A nanobody against an MqsA family antitoxin

Target, a type II toxin-antitoxin system MqsA family antitoxin, possibly a single domain: MKCVICKNGETKPGRATVTLERQETTLVIKNVPAEVCANCGEEYVDEKAASRLLKTAEEVAQRGVQVDVRSYEAA

Starting nanobody: EVQLVESGGGLVQPGGSLRLSCAASGSYISIFPNAWYRQAPGKGRELVAGIYRSGRTHYADSVKGRFTISRDNAKNTLYLQMNSLRPEDTAVYYCAFIGVRAETGEPYYYWGQGTLVTVSS

Co-folded model of the target and the binder:
Amino acid sequence: MKCVICKNGETKPGRATVTLERQETTLVIKNVPAEVCANCGEEYVDEKAASRLLKTAEEVAQRGVQVDVRSYEAA
Amino acid sequence: EVQLVESGGGLVQPGGSLRLSCAASGSYISIFPNAWYRQAPGKGRELVAGIYRSGRTHYADSVKGRFTISRDNAKNTLYLQMNSLRPEDTAVYYCAFIGVRAETGEPYYYWGQGTLVTVSS
Repeated sequence: MKCVICKNGETKPGRATVTLERQETTLVIKNVPAEVCANCGEEYVDEKAASRLLKTAEEVAQRGVQVDVRSYEAA
Repeated sequence: EVQLVESGGGLVQPGGSLRLSCAASGSYISIFPNAWYRQAPGKGRELVAGIYRSGRTHYADSVKGRFTISRDNAKNTLYLQMNSLRPEDTAVYYCAFIGVRAETGEPYYYWGQGTLVTVSS
């Protein structure tokens, strides 16, 4: 797609690292599916992937974990 | 469900300042690039400022040097500091979070309901 922020490039399939903070928990998820602008590098996370990140963040926060680092694709 | 609620709009004299806030619930602002758009009466919605997932910023030429976009991930809140306001800045201001639908390759927006900024003597 045409990048909606820079308006000067097209996006390509790629991966993003997303960091979520909730209360005292920090969750880092690597390899999240995204579209990445070839011009400005902006990352647009996939809608379905965003929904899964939300569920993961709630589960991790409920367990009281301070820091969790994982891959989106790995179990 | 993702909800964005803007606040901080109002009436201000030329040369004045306002700070807009966008409180998010139902998702995390750090998942998405975030942006402020505005829509003046009779005009289309235009990008004012964006903040990349990396924290890098982008500004429309008409606001560079006067407006500053920022965010606080812990508070799940996006901000727009508007200084040296001019009558042409009068508009409804909307915050947006921007994702993609992988199946179609099309952008996917979450919008707030908007907050009115009026710059007038």

Numbering runs sequentially along each chain, not by an antibody scheme. The site includes a largely nonpolar patch where target L20 meets helical A50, L53, L54 and A57, an acid-rich stretch from E42 to E47, and the N-terminal M1, V4 and I5. The binder's CDR1 covers the patch, CDR2 lies near target I5 and E42, and CDR3 follows target Y44 to K48. All structures and effects on binding are computed, not measured, and may be mistaken.

The first candidate, G26->S with F32->T in CDR1, is predicted to be deleterious. Serine only grazes target L54, as glycine does, while threonine gives up the ring's packing on target A50. Binder Y28 shifts toward A50 and off target L20, R22 and A57, suggesting a disturbed loop. The starting design remains the running best.

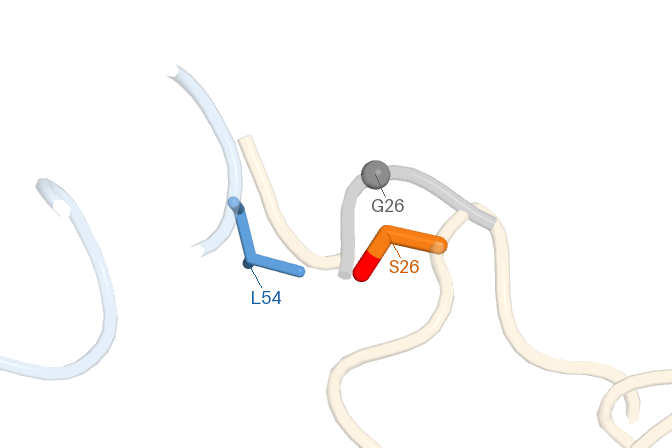
G26->S beside target L54, with the old side chain gray, the new one orange and target residues blue. Here and below, any dashes link polar atoms that lie close in one sampled model; the discussion ignores those that don't recur across predictions.

With S27->R and Y108->L, the next candidate is expected to be a weaker binder. Arginine merely brushes the target helix, where serine rests on L54. In CDR3, leucine still contacts target E47 but lacks the hydroxyl that hydrogen-bonds to it. Either edit could be responsible.

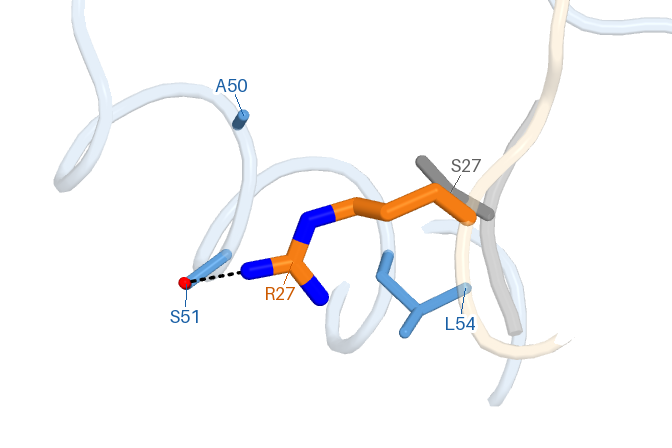
S27->R with target A50, S51 and L54.

Pairing P33->D with H58->Y is predicted to be deleterious. Proline in CDR1 lies against target I5, E42 and Y44; aspartate keeps only I5 and brings a negative charge close to E42. In CDR2, tyrosine loses both histidine's packing on target I5 and its hydrogen bond to that residue's backbone.

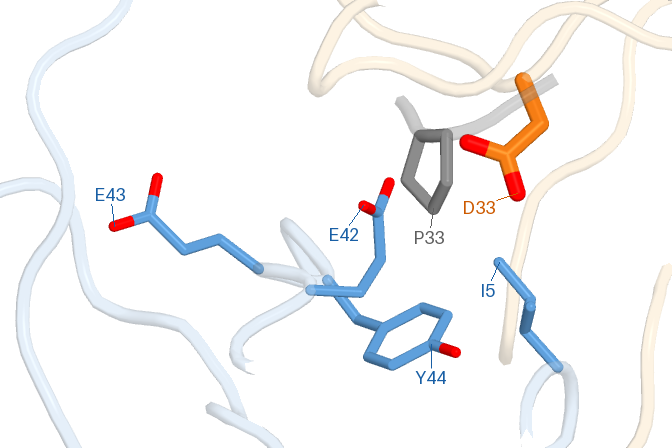
P33->D with target I5, E42, E43 and Y44.

The single CDR3 edit G105->T is predicted to be beneficial. Glycine hardly reaches target M1, whereas threonine settles against M1 and E35, probably filling vacant space at the rim of the site. This candidate becomes the running best.

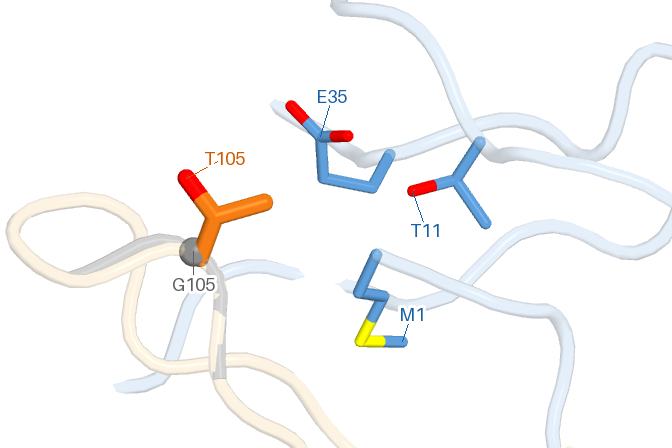
G105->T with target M1, T11 and E35.

Combining R101->N and Y108->D in CDR3 is predicted to be neutral. Asparagine forfeits arginine's salt bridge with target E47, and aspartate replaces tyrosine's packing there with a like charge. New packing by binder I31, R53 and L100's predecessor, valine, may compensate, but the contacts do not readily explain such tolerance. Neither edit is kept.

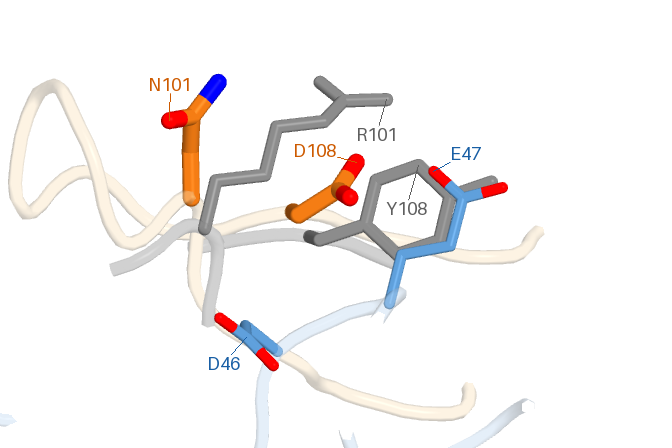
R101->N and Y108->D with target D46 and E47.

On its own, P33->D gives what is expected to be a weaker binder. Aspartate this time retains proline's contacts with target I5, E42 and Y44, yet again sets a carboxylate beside that of E42. Charge repulsion is the likely cost, and it would fit the earlier aspartate candidate too.

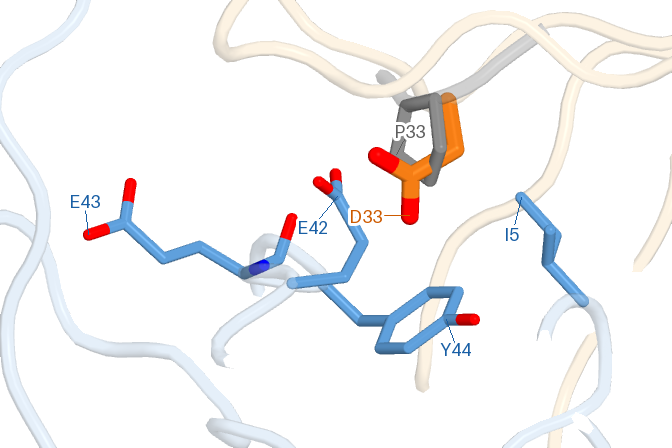
P33->D with target I5, E42, E43 and Y44.

The edits Y52->H and Y109->D are together predicted to be deleterious. The smaller CDR2 ring stays on target C40 and E42 and gains a hydrogen bond to E42, but leaves I5. Aspartate at 109 loses tyrosine's faint contact with target V4 and adds negative charge to a binder facing an acidic site.

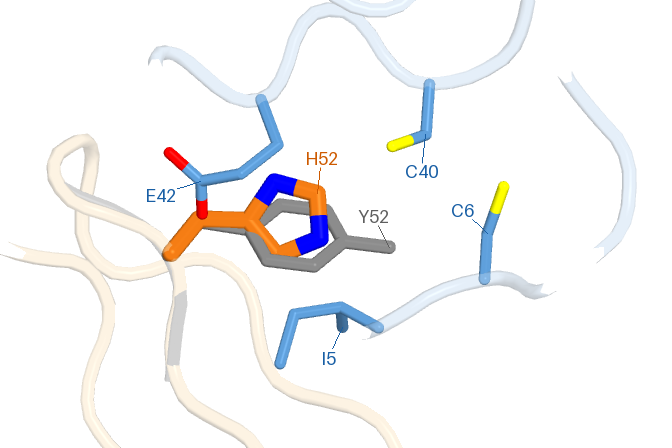
Y52->H with target I5, C6, C40 and E42.

A candidate carrying Y52->H and V100->L is expected to be a stronger binder. Histidine again leaves target I5 while holding C40 and E42. Leucine in CDR3 preserves valine's packing on target M1, E35, Y44 and D46 and its backbone hydrogen bonds to V45 and E47, and also packs on V45. A fuller fit at 100 is a plausible explanation, although neither edit is tested alone. Both enter the running best.

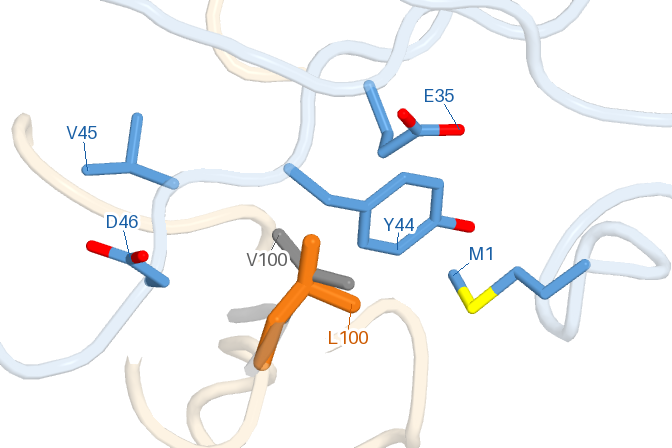
V100->L with target M1, E35, Y44, V45 and D46.

Introducing P33->S and G99->S is predicted to be beneficial. Serine 33 stays against target Y44 and, unlike proline, donates hydrogen bonds, here to E42 and the backbone of E43. Serine 99 turns glycine's marginal contact with target V45 into hydrogen bonds to the V45 and E47 backbone. Small, uncharged donors appear to suit this acidic stretch, and the pair is carried forward.

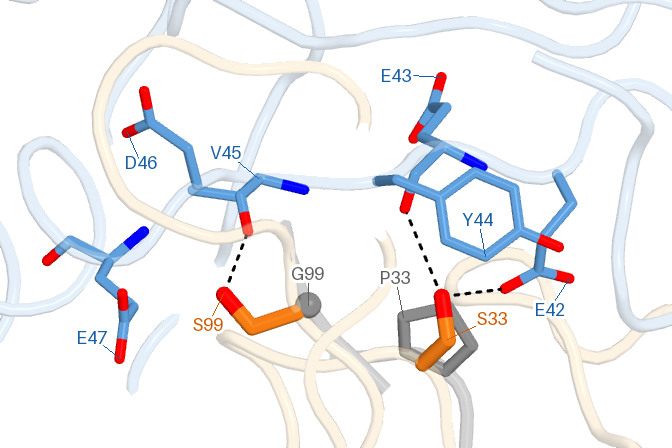
P33->S and G99->S with target E42 through E47.

For F32->W with S33->V, the predicted effect is neutral. Tryptophan rests on target A50 just as phenylalanine does. Valine exchanges serine's hydrogen bonds for packing on target I5 and E42 and keeps Y44, so a compact nonpolar group may serve about as well here. The running best is unchanged.

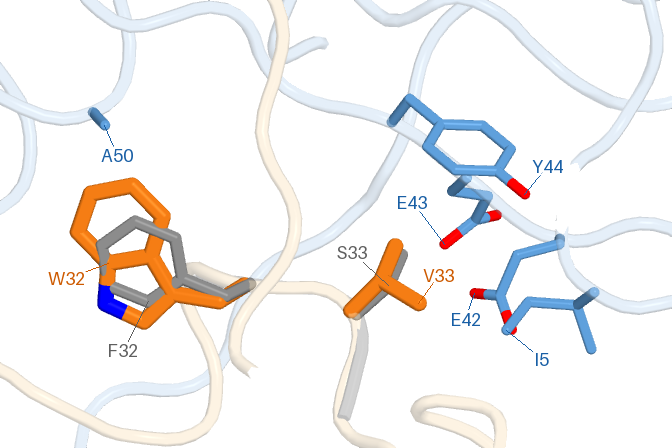
F32->W and S33->V with target I5, E42, E43, Y44 and A50.

The candidate with I31->T and Y109->N is expected to be a much weaker binder. Isoleucine in CDR1 sits among target L20, A50, L53 and L54; the shorter, polar threonine reaches only A50. Asparagine 109 loses just a glancing contact with target V4, so the vacated hydrophobic patch is the likelier cause.

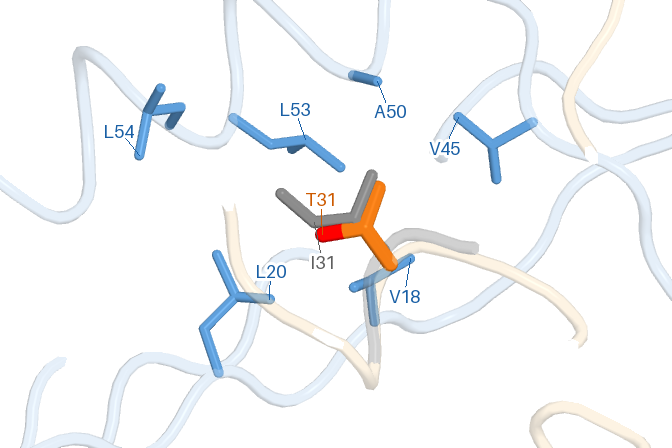
I31->T with target V18, L20, V45, A50, L53 and L54.

Making G50->I and Y108->V together is predicted to be deleterious. Isoleucine in CDR2 packs on target I5, which glycine scarcely meets, but binder H58 loses its hydrogen bond to the I5 backbone. Valine largely withdraws from target E47, on which tyrosine rests.

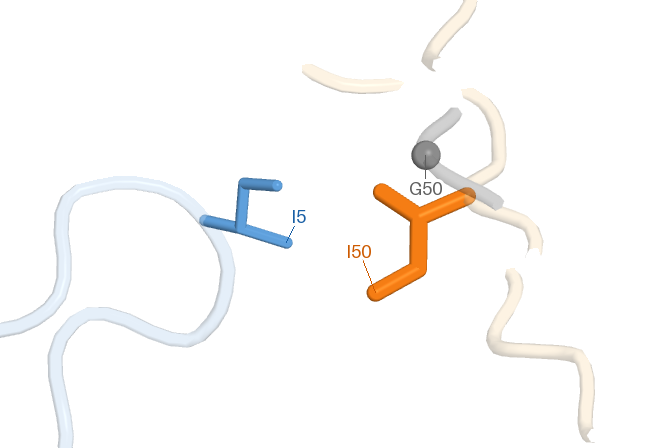
G50->I with target I5.

S33->Y with I98->W is predicted to be strongly deleterious. Tyrosine contacts target I5 and E42 but sacrifices serine's hydrogen bonds, and tryptophan in CDR3 keeps only V4 of isoleucine's partners. Both positions lose target Y44, which suggests that the large rings do not fit together around it.

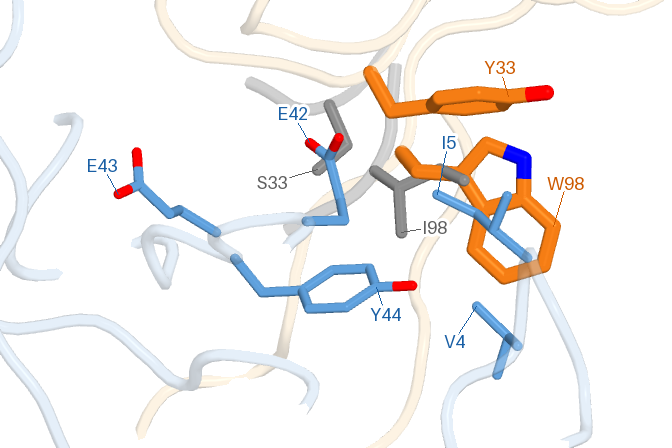
S33->Y and I98->W with target V4, I5, E42, E43 and Y44.

A much weaker binder is expected from Y28->L with I31->V. Tyrosine spans target L20, E21, R22, L54 and A57, whereas leucine retains only L54. Valine, one carbon shorter than isoleucine, no longer reaches target L53. Both replacements are hydrophobic, so reach and shape seem to matter as well.

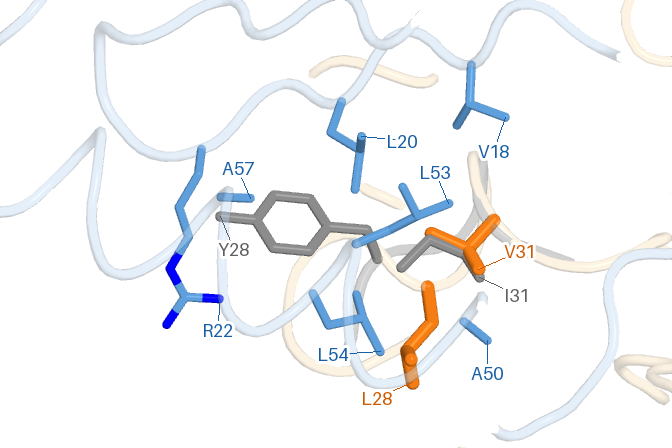
Y28->L and I31->V with target V18, L20, R22, A50, L53, L54 and A57.

The pair I31->F and Y108->F is predicted to be deleterious. The ring at 31 holds target L20, L53 and L54 but trades A50 for V18, and neighboring CDR1 contacts with target E21 and R22 lapse. Without its hydroxyl, the ring at 108 only skims target E47. The two effects cannot be separated.

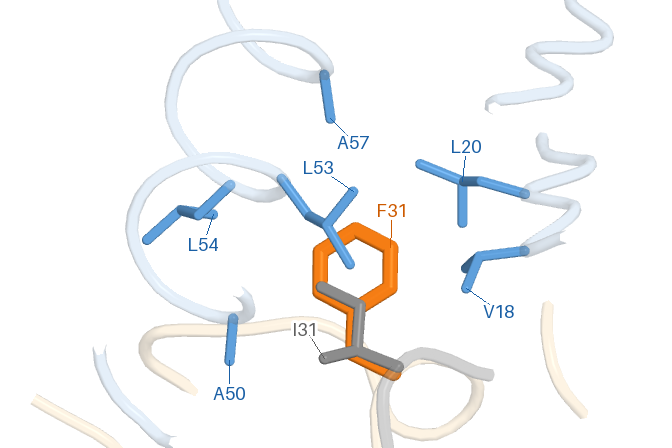
I31->F with target V18, L20, A50, L53, L54 and A57.

Y28->P alone is predicted to be strongly deleterious. Tyrosine's broad contact shrinks to a light touch on target L20 and L54, and binder S27 loses its backbone hydrogen bond to target R22. Proline probably both uncovers the patch and constrains the loop.

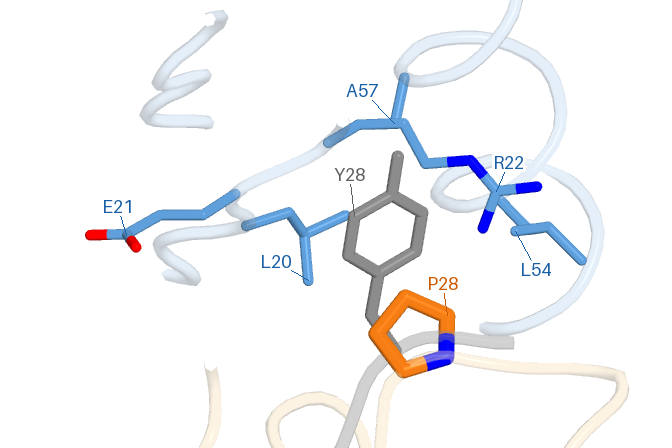
Y28->P with target L20, E21, R22, L54 and A57.

With G50->I as its only edit, the candidate is expected to be a weaker binder. Isoleucine again gains packing on target I5, but binder S33 loses its hold on target E43 and Y44, and binder I31 leaves target L54. In both candidates with this edit, the added bulk seems to displace more useful contacts.

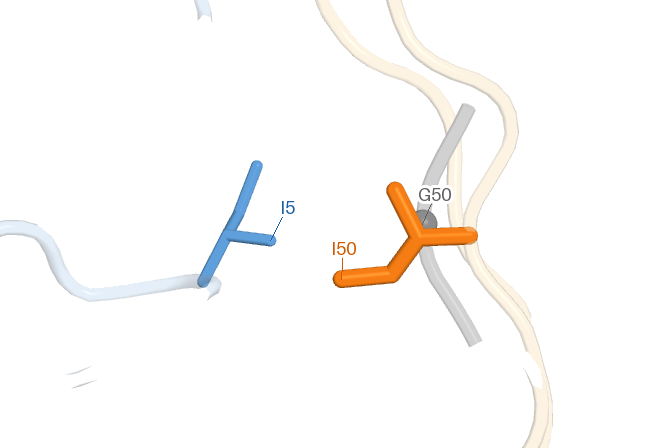
G50->I with target I5.

The best design overall carries P33->S, Y52->H, G99->S, V100->L and G105->T. It is expected to be a much stronger binder than the starting nanobody, and its interface is modelled with confidence.

Final nanobody: EVQLVESGGGLVQPGGSLRLSCAASGSYISIFSNAWYRQAPGKGRELVAGIHRSGRTHYADSVKGRFTISRDNAKNTLYLQMNSLRPEDTAVYYCAFISLRAETTEPYYYWGQGTLVTVSS

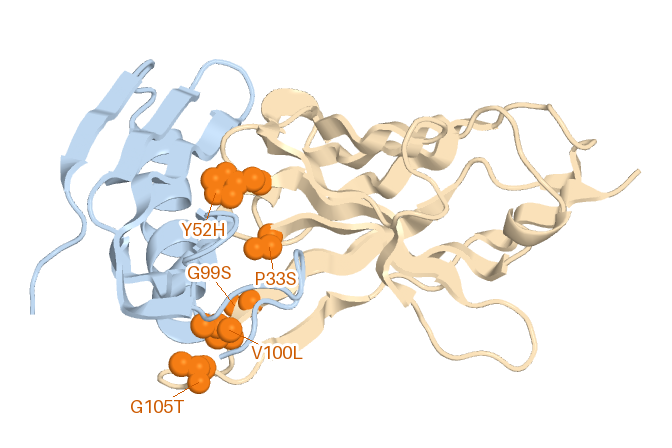
The final complex, target pale blue and binder pale orange, with side chains that differ from the start as orange spheres.

The predictions favor a binder that covers the target's L20 and helix patch with a broad aromatic at 28 and isoleucine at 31. Along target E42 to E47, they favor small, uncharged side chains: serine at 99, and serine or possibly valine at 33. Leucine at 100 supplies packing and backbone hydrogen bonds, isoleucine at 98 lies against target V4 and Y44, and threonine at 105 adds contact at the rim. Histidines at 52 and 58 suit the surface around target E42 and I5, while the salt bridge from 101 to target E47 appears dispensable. They disfavor an acid at 33, large rings at 33 and 98 together, isoleucine in place of glycine at 50, and above all shorter side chains at 28 and 31.